Editing a minibinder against a phospholipase C/D domain-containing protein

The target is a phospholipase C/D domain-containing protein from Lachnospiraceae.

Target sequence: MPFTMIHLHVAMRAAGSKTEKKEEFLLGSIAPDAVHYLPDYTSSYKCRSHLLPDGIPWGTCEGRNNELWEENIRKFVAQWAGVVEKDFILGYAVHLLTDLFNNVHVWTPLRSGGLVDTSQGMESVYHRESVRMNTYLTCQMTERDGFREALEKAEPLSIPGIIGIPEIVKMRQHDLAFMYESKEVPDIHMNQYCTLEKTEWLIREASDYAAGVLGL

Starting binder sequence: SLISRLSDEQKKEIRRQLNDYFDKLEEAAENGSNDVVEIASDLIEQIKDLVPGVDREDVEYLIQYFAFQ

Folding the sequences together gives this model.
């Protein structure tokens, strides 16, 4: 699963230098996962914040439901970009399109091939390597410092019925705390699923996909 | 797995420490404080003390696993 740093890299590559409000664009690109920080979190919150088609459990979206998922994201942008800060909405949509791209090209093949056990949630090798890669990317100081500065300056926003300011602020403060905290660079050379090469591929291809869908 | 090796007491204490950690982050944000590095470092050390033998990657994994209150 892509974490904060991959989402920031995808958003920055997709349109980060072209947006009028880069800080809100980058904050939007991490916002959909903020539902994890709600005290009453259930996976239905994640499905709702990510605009999955009705009745689709998280991690199970396949086939035509991926087309419906993309259409929900397009409708979301059409509905909200004139009402809430446009660059925040575009960043939010880039996050969702990145998750959709990852679902189609990375997650579904791994799940279908029996390489990961989704019944254990976070215990798969895929998930462990995803956390490790997020820490590795956080240790890349030039990009990390740029993301840190942007997130500090961003004005948090809510999207009524979808995501609130309290959880966005909670997640941002957590991500910032771990971006500032000193840490050793993890060893990723033995990664199987989240190698550096596969992560660079994901960032490039998901950003091209998201930019294409959104006209960025 | 790391989770299956945790005692019920360790799981309960991890959840309590995470709740305290998020309360501290919220308070720092409300007060305009920039002590988030110290708050994060304290959480990491608290979890390392609670679960002997874990490294930084294990701690980050535990934080992600238990982030639900």
């Amino acid at each position: 699963m892509p974490f904060t740093m991959i989402h920031l890299h995808v958003a920055m590559r997709a349109a980060g230098s072209k947006t009028e409000k880069k800080e809100e664009f980058l904050l939007g690109s991490i916002a959909p996962d903020a539902v994890h920080y709600l005290p009453d979190y259930t996976s239905s919150y994640k499905c709702r914040s990510h605009l999955l088609p009705d009745g689709i459990p998280w991690g199970t979206c396949e086939g035509r439901n991926n087309e419906l998922w993309e259409e929900n994201i397009r409708k979301f942008v059409a509905q909200w970009a004139g009402v809430v800060e446009k660059d925040f909405i575009l960043g939010y949509a880039v996050h969702l399109l990145t998750d959709l791209f990852n679902n189609v090209h990375v997650w579904t093949p791994l799940r279908s091939g029996g390489l990961v056990d989704t019944s254990q949630g976070m215990e798969s090798v895929y998930h462990r390597e995803s956390v490790r890669m997020n820490t590795y990317l956080t240790c890349q100081m030039t990009e990390r410092d740029g993301f840190r500065e942007a997130l500090e300056k961003a004005e948090p926003l809510s999207i009524p019925g979808i995501i609130g300011i309290p959880e966005i602020v909670k997640m941002r403060q957590h991500d910032l705390a771990f971006m500032y905290e000193s840490k050793e660079v993890p060893d990723i050379h033995m990664n199987q699923y989240c190698t550096l090469e596969k992560t660079e591929w994901l960032i490039r291809e998901a950003s091209d996909y998201a930019a294409g869908v959104l006209g960025l | 797995s790391l989770i299956s090796r945790l005692s019920d007491e360790q799981k309960k204490e991890i959840r309590r420490q995470l709740n305290d950690y998020f309360d501290k982050l919220e308070e720092a944000a409300e007060n305009g404080s920039n002590d988030v590095v110290e708050i994060a470092s304290d959480l990491i050390e608290q979890i390392k003390d609670l679960v002997p033998g874990v490294d930084r990657e294990d701690v980050e994994y535990l934080i992600q696993y238990f982030a639900f209150q």

All structures and binding changes here are computed predictions, not lab measurements.

Q: Does Y21W, in helix 1, make the starting design a worse binder?

A: Yes, predicted binding is far worse. The binder's Tyr21 hydrogen-bonds to target His174 and rests against it and Phe178. With tryptophan, the binder cannot be placed reliably, so there are no new contacts to interpret. The starting sequence remains the working design.

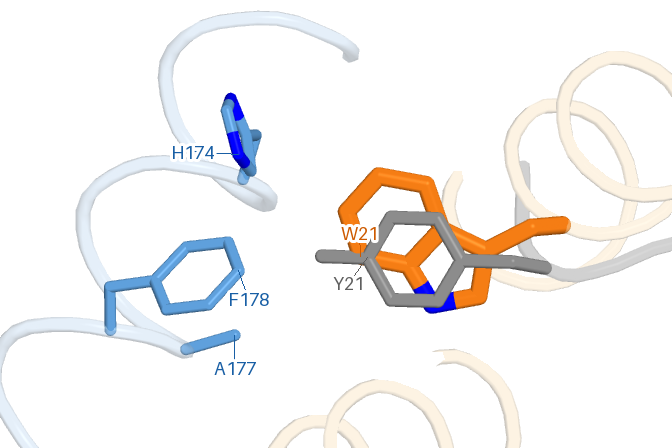
Y21W is shown with the old side chain in gray, the new one in orange, and target His174, Ala177 and Phe178 in blue. Throughout, dashed lines are the polar contacts of just the one model drawn; the description keeps to bonds found in a majority of the models.

Q: How does predicted affinity change with Y61K, in helix 3?

A: It falls sharply. The binder's Tyr61 hydrogen-bonds to the backbone of target Met122 and lies against Met122, His127 and Arg128. Lysine trades these for contact with target Glu123 and brings a positive charge near Arg128. Lost packing and repulsion probably both contribute.

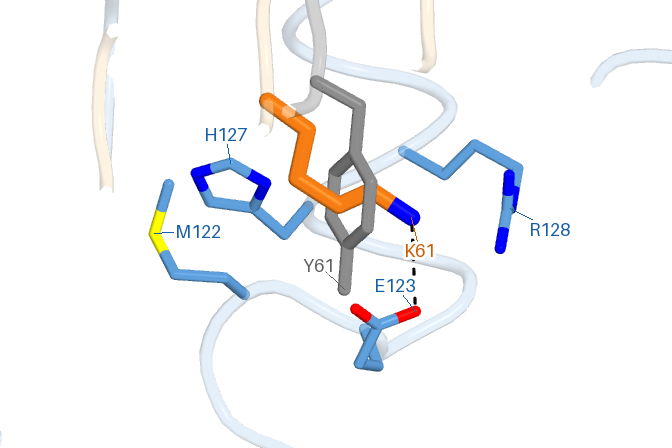
Y61K is shown with target Met122, Glu123, His127 and Arg128.

Q: Is F22Y, in helix 1, a favourable change?

A: It is predicted to be neutral and is not kept. Both rings touch target Tyr37 and Lys170, but tyrosine loses His174. New salt bridges from binder Asp23 and Glu26 to target Lys170 may offset this and some lost helix 2 packing.

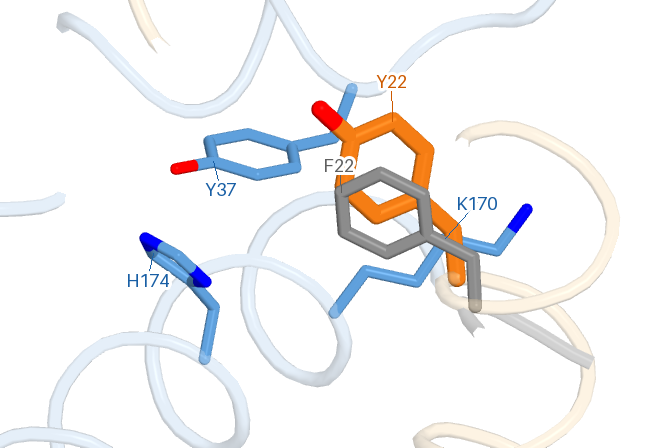
F22Y is shown with target Tyr37, Lys170 and His174.

Q: Is A40Y, in helix 2, harmful or helpful to the complex?

A: Helpful, by prediction, and it joins the working design. Tyrosine keeps alanine's contacts with target Ala177, Phe178 and Glu181 and also reaches His174. The ring probably fills space that a methyl group leaves open. Elsewhere, binder Asp23 and Glu26 engage target Lys170, while binder Ile44 loses its contacts.

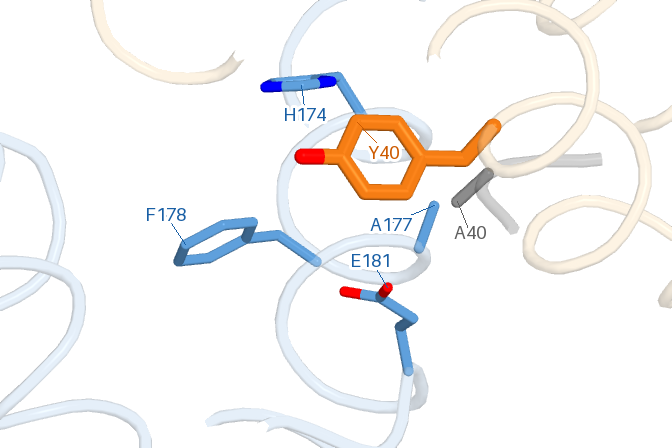
A40Y is shown with target His174, Ala177, Phe178 and Glu181.

Q: Is binding lower or higher after Q64E, in helix 3?

A: Neither; modelled binding is essentially the same, so glutamine stays. Glutamate retains target Val131, adds Phe3 and hydrogen-bonds to His174, while binder Tyr61 stops packing against target Met122. Gains and losses may cancel.

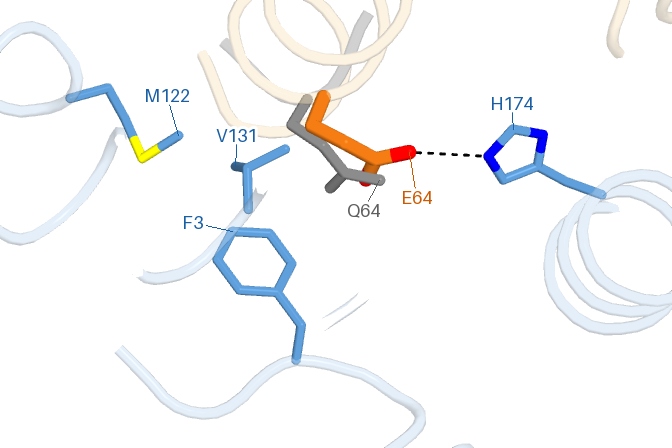
Q64E is shown with target Phe3, Met122, Val131 and His174.

Q: Does a variant with E26D and A29L in helix 1, plus V36Y and V37M in helix 2, bind worse than the working design?

A: Yes, it is predicted to bind worse. The binder's shorter Asp26 loses target Pro166 and Lys170. Binder Leu29 still meets target Gln173, binder Met37 still meets target Tyr180 and Glu181, and binder Tyr36 extends from target Ala177 to Leu176 and Tyr180. The binder also loses its Asp23 salt bridge and Tyr40's contact with target His174. No single edit can be blamed.

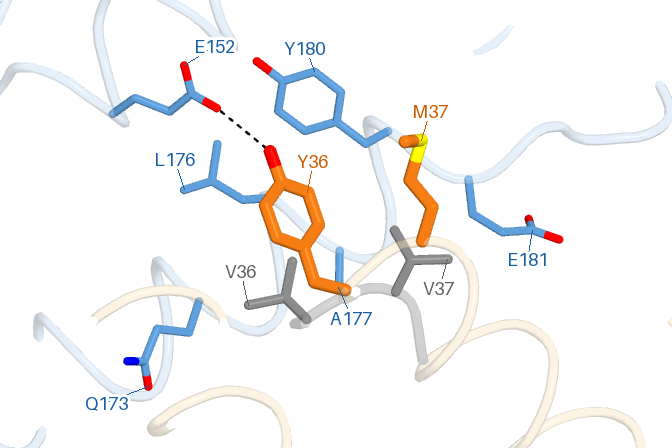
V36Y and V37M are shown with target Leu176, Ala177, Tyr180 and Glu181.

Q: What happens to predicted affinity with F22L, D23E and L25I in helix 1, plus R56S in helix 3?

A: It falls. Two salt bridges disappear: binder Asp23 to target Lys170, and binder Arg56 to target Glu181. Binder Leu22 keeps target Tyr37 but loses Lys170, while binder Ile25 retains target Gln173 and His174. The missing charge pairs are a plausible cause, though the edits are not separated.

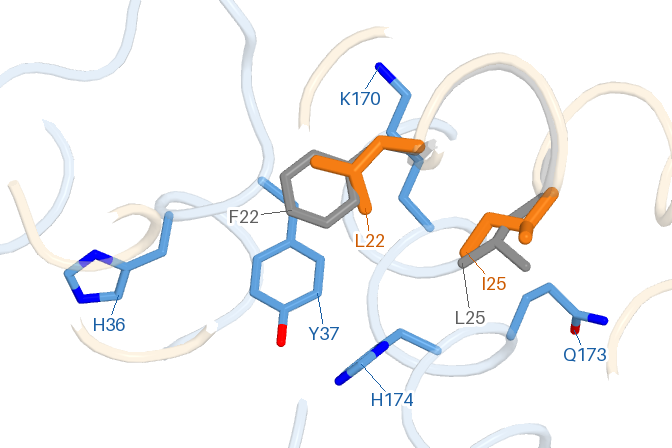
L25I and F22L are shown with target Tyr37, Lys170, Gln173 and His174.

Q: Is combining Y21H, F22L, V36K and E57Y, across all three helices, favourable?

A: No, the prediction is strongly unfavourable and gives no dependable binding arrangement. The edits replace binder Tyr21, which hydrogen-bonds to target His174, and binder Glu57, which pairs with target Arg128 and Arg132. They also alter the side chains against target Tyr37, Lys170 and Ala177. Which matters most is unclear.

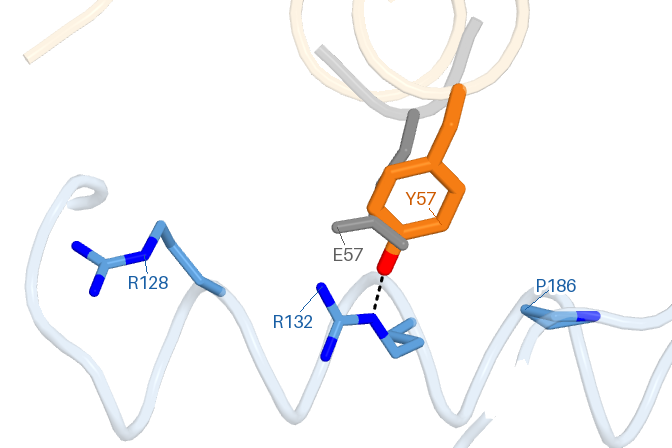
E57Y is shown with target Arg128, Arg132 and Pro186.

Q: Does E26L, in helix 1, harm or help the complex?

A: It is predicted to help and is carried forward. Leucine keeps glutamate's contacts with target Pro166 and Lys170 and adds Val169. Proline, valine and the carbon stem of lysine make a greasy patch, which likely suits leucine better than an acid.

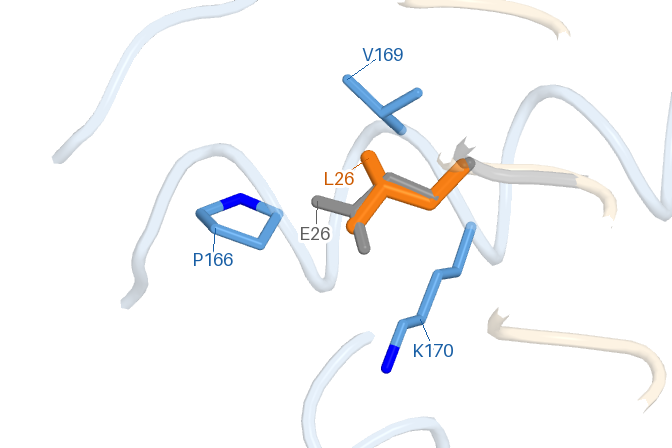
E26L is shown with target Pro166, Val169 and Lys170.

Q: Does N19Y, in helix 1, lower or raise binding?

A: Neither, by prediction, so it is set aside. Asparagine touches target Pro39; tyrosine adds Tyr37, Leu38 and a hydrogen bond to the His36 backbone. The contacts do not explain why this brings no gain.

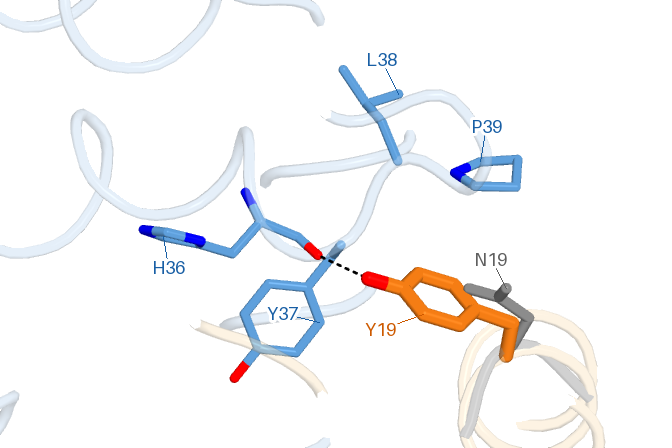
N19Y is shown with target His36, Tyr37, Leu38 and Pro39.

Q: Is the binder worse after F68Y, in helix 3?

A: No, it is expected to bind about the same, and the working design stands. Both rings lie against target Phe3, Asp33 and His36. Tyrosine also reaches target Met1, apparently to little effect.

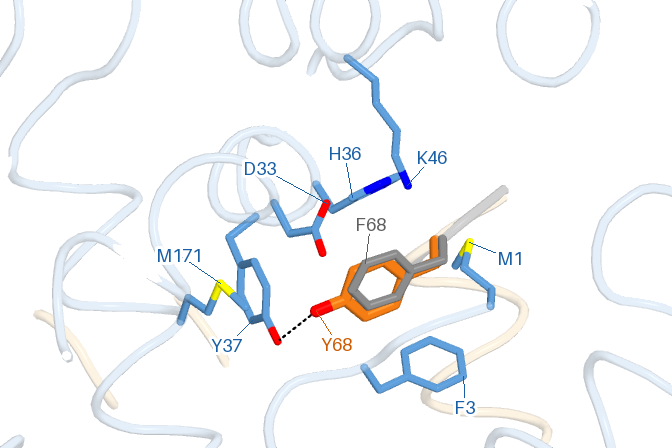
F68Y is shown with target Met1, Phe3, Asp33 and His36.

Q: How does predicted affinity respond to F22L in helix 1, V36I in helix 2, and E60V and F68R in helix 3?

A: It rises, and all four edits enter the working design. Binder Leu22 keeps target Tyr37 and Lys170, and binder Ile36 adds target Leu176 to Ala177. Binder Val60 replaces an acid against target Phe178, plausibly a better match for that ring. Binder Arg68 keeps target Phe3 and His36, trades Asp33 for Met122, and sits near the like-charged Lys46. The credit belongs to the group.

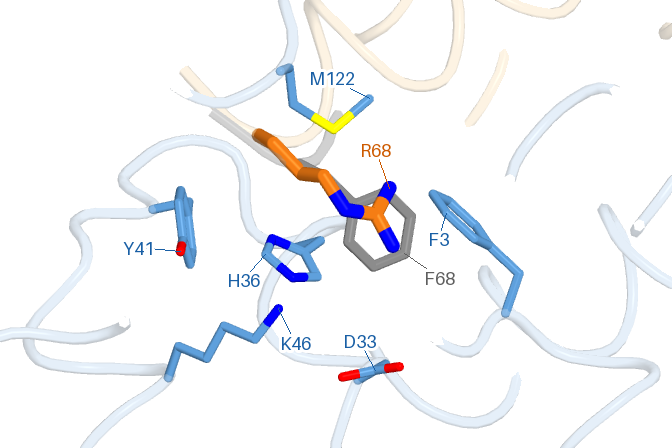
F68R is shown with target Phe3, Asp33, His36, Lys46 and Met122.

Q: Is L22F, which restores the helix 1 phenylalanine, favourable?

A: It is neutral in the prediction, so leucine stays. Either side chain rests on target Tyr37 and Lys170, suggesting that the preceding gain comes from among the other three edits.

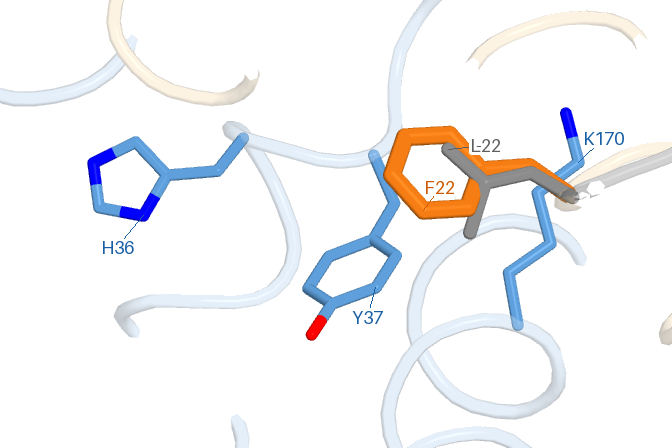
L22F is shown with target His36, Tyr37 and Lys170.

Q: Is Q64Y, in helix 3, harmful or helpful?

A: Neither; the computed effect is roughly neutral, and the edit is dropped. Tyrosine keeps target Phe3 and Val131 and adds packing and a hydrogen bond with His174. As with glutamate, reaching that histidine from here brings no clear benefit.

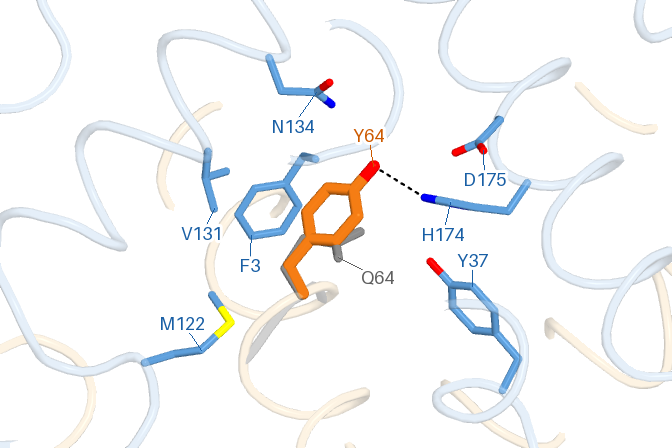
Q64Y is shown with target Phe3, Val131 and His174.

Q: Is binding lower or higher with Y21W in helix 1 of the current working design?

A: Predicted binding is much lower. Tryptophan touches target His174 and Ala177 but lacks tyrosine's hydrogen bond to His174. Binder Leu25 and Tyr40 also lose that histidine, so the bulkier ring may disrupt the cluster around it. A new salt bridge from binder Arg68 to target Asp33 does not compensate.

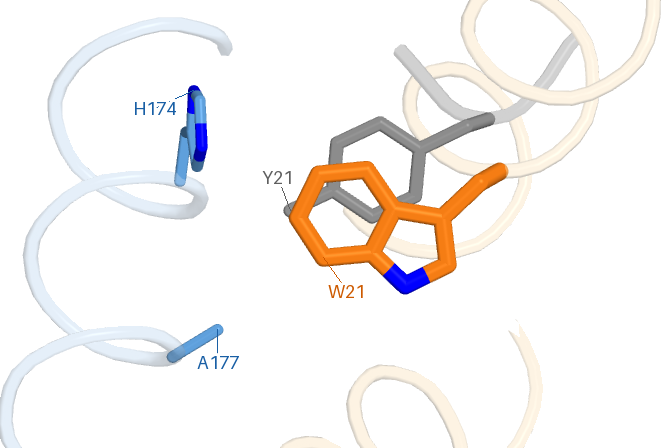
Y21W is shown with target His174 and Ala177.

Q: Does Y40T, in helix 2, make a worse binder?

A: Yes, it is predicted to bind worse. Threonine keeps target Phe178 and Glu181 but loses His174 and Ala177. The binder's Tyr21 hydrogen bond and Leu25 contact with that histidine go too. Together with the alanine comparison, this suggests a large ring supports this part of the interface.

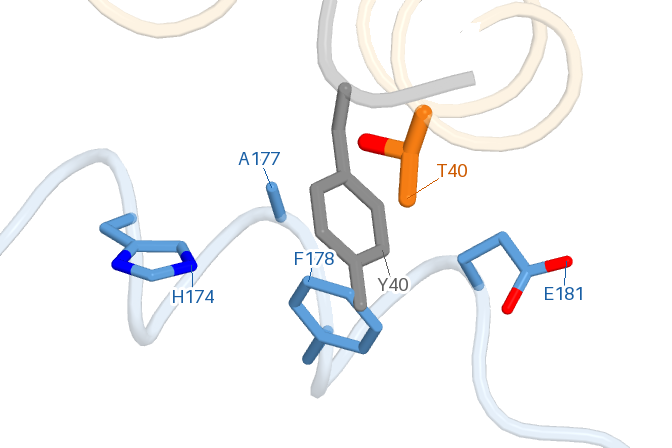
Y40T is shown with target His174, Ala177, Phe178 and Glu181.

The best design carries F22L, E26L, V36I, A40Y, E60V and F68R. It is predicted to bind far better than the start, with a confidently modelled interface.

Final binder sequence: SLISRLSDEQKKEIRRQLNDYLDKLLEAAENGSNDIVEIYSDLIEQIKDLVPGVDREDVVYLIQYFARQ

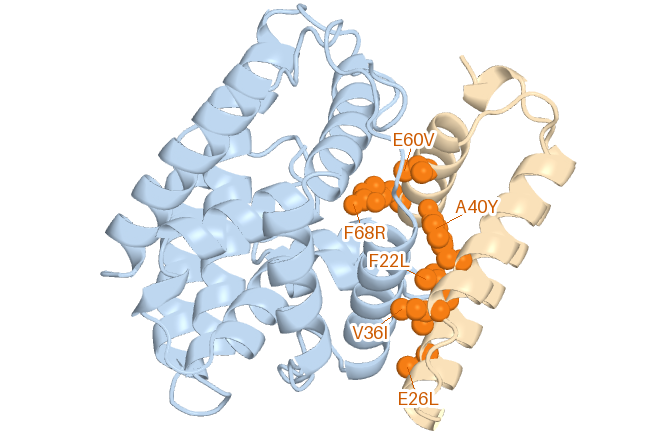
The final complex is shown with the target in pale blue, the binder in pale orange, and side chains that differ from the start as orange spheres.

The predictions favour a binder that packs closely along the target's helical surface from Pro166 to Glu181. Around target His174, that means a hydrogen-bonding tyrosine at binder position 21 and a space-filling tyrosine at 40. Leucine at binder position 26 suits the nonpolar patch at target Pro166 and Val169, and binder Tyr61 holds a second patch at target Met122 and Arg128.

On the binder, Ile36, Val60 and Arg68 are favoured as a set, and the salt bridges of Asp23, Arg56 and Glu57 look worth keeping, though that evidence comes from combined edits. Position 22 accepts leucine or an aromatic ring, and extra contacts from tyrosine at 19, 64 or 68 bring no clear predicted gain. The predictions argue against tryptophan at 21, small side chains at 40, and lysine at 61 beside the target's Arg128.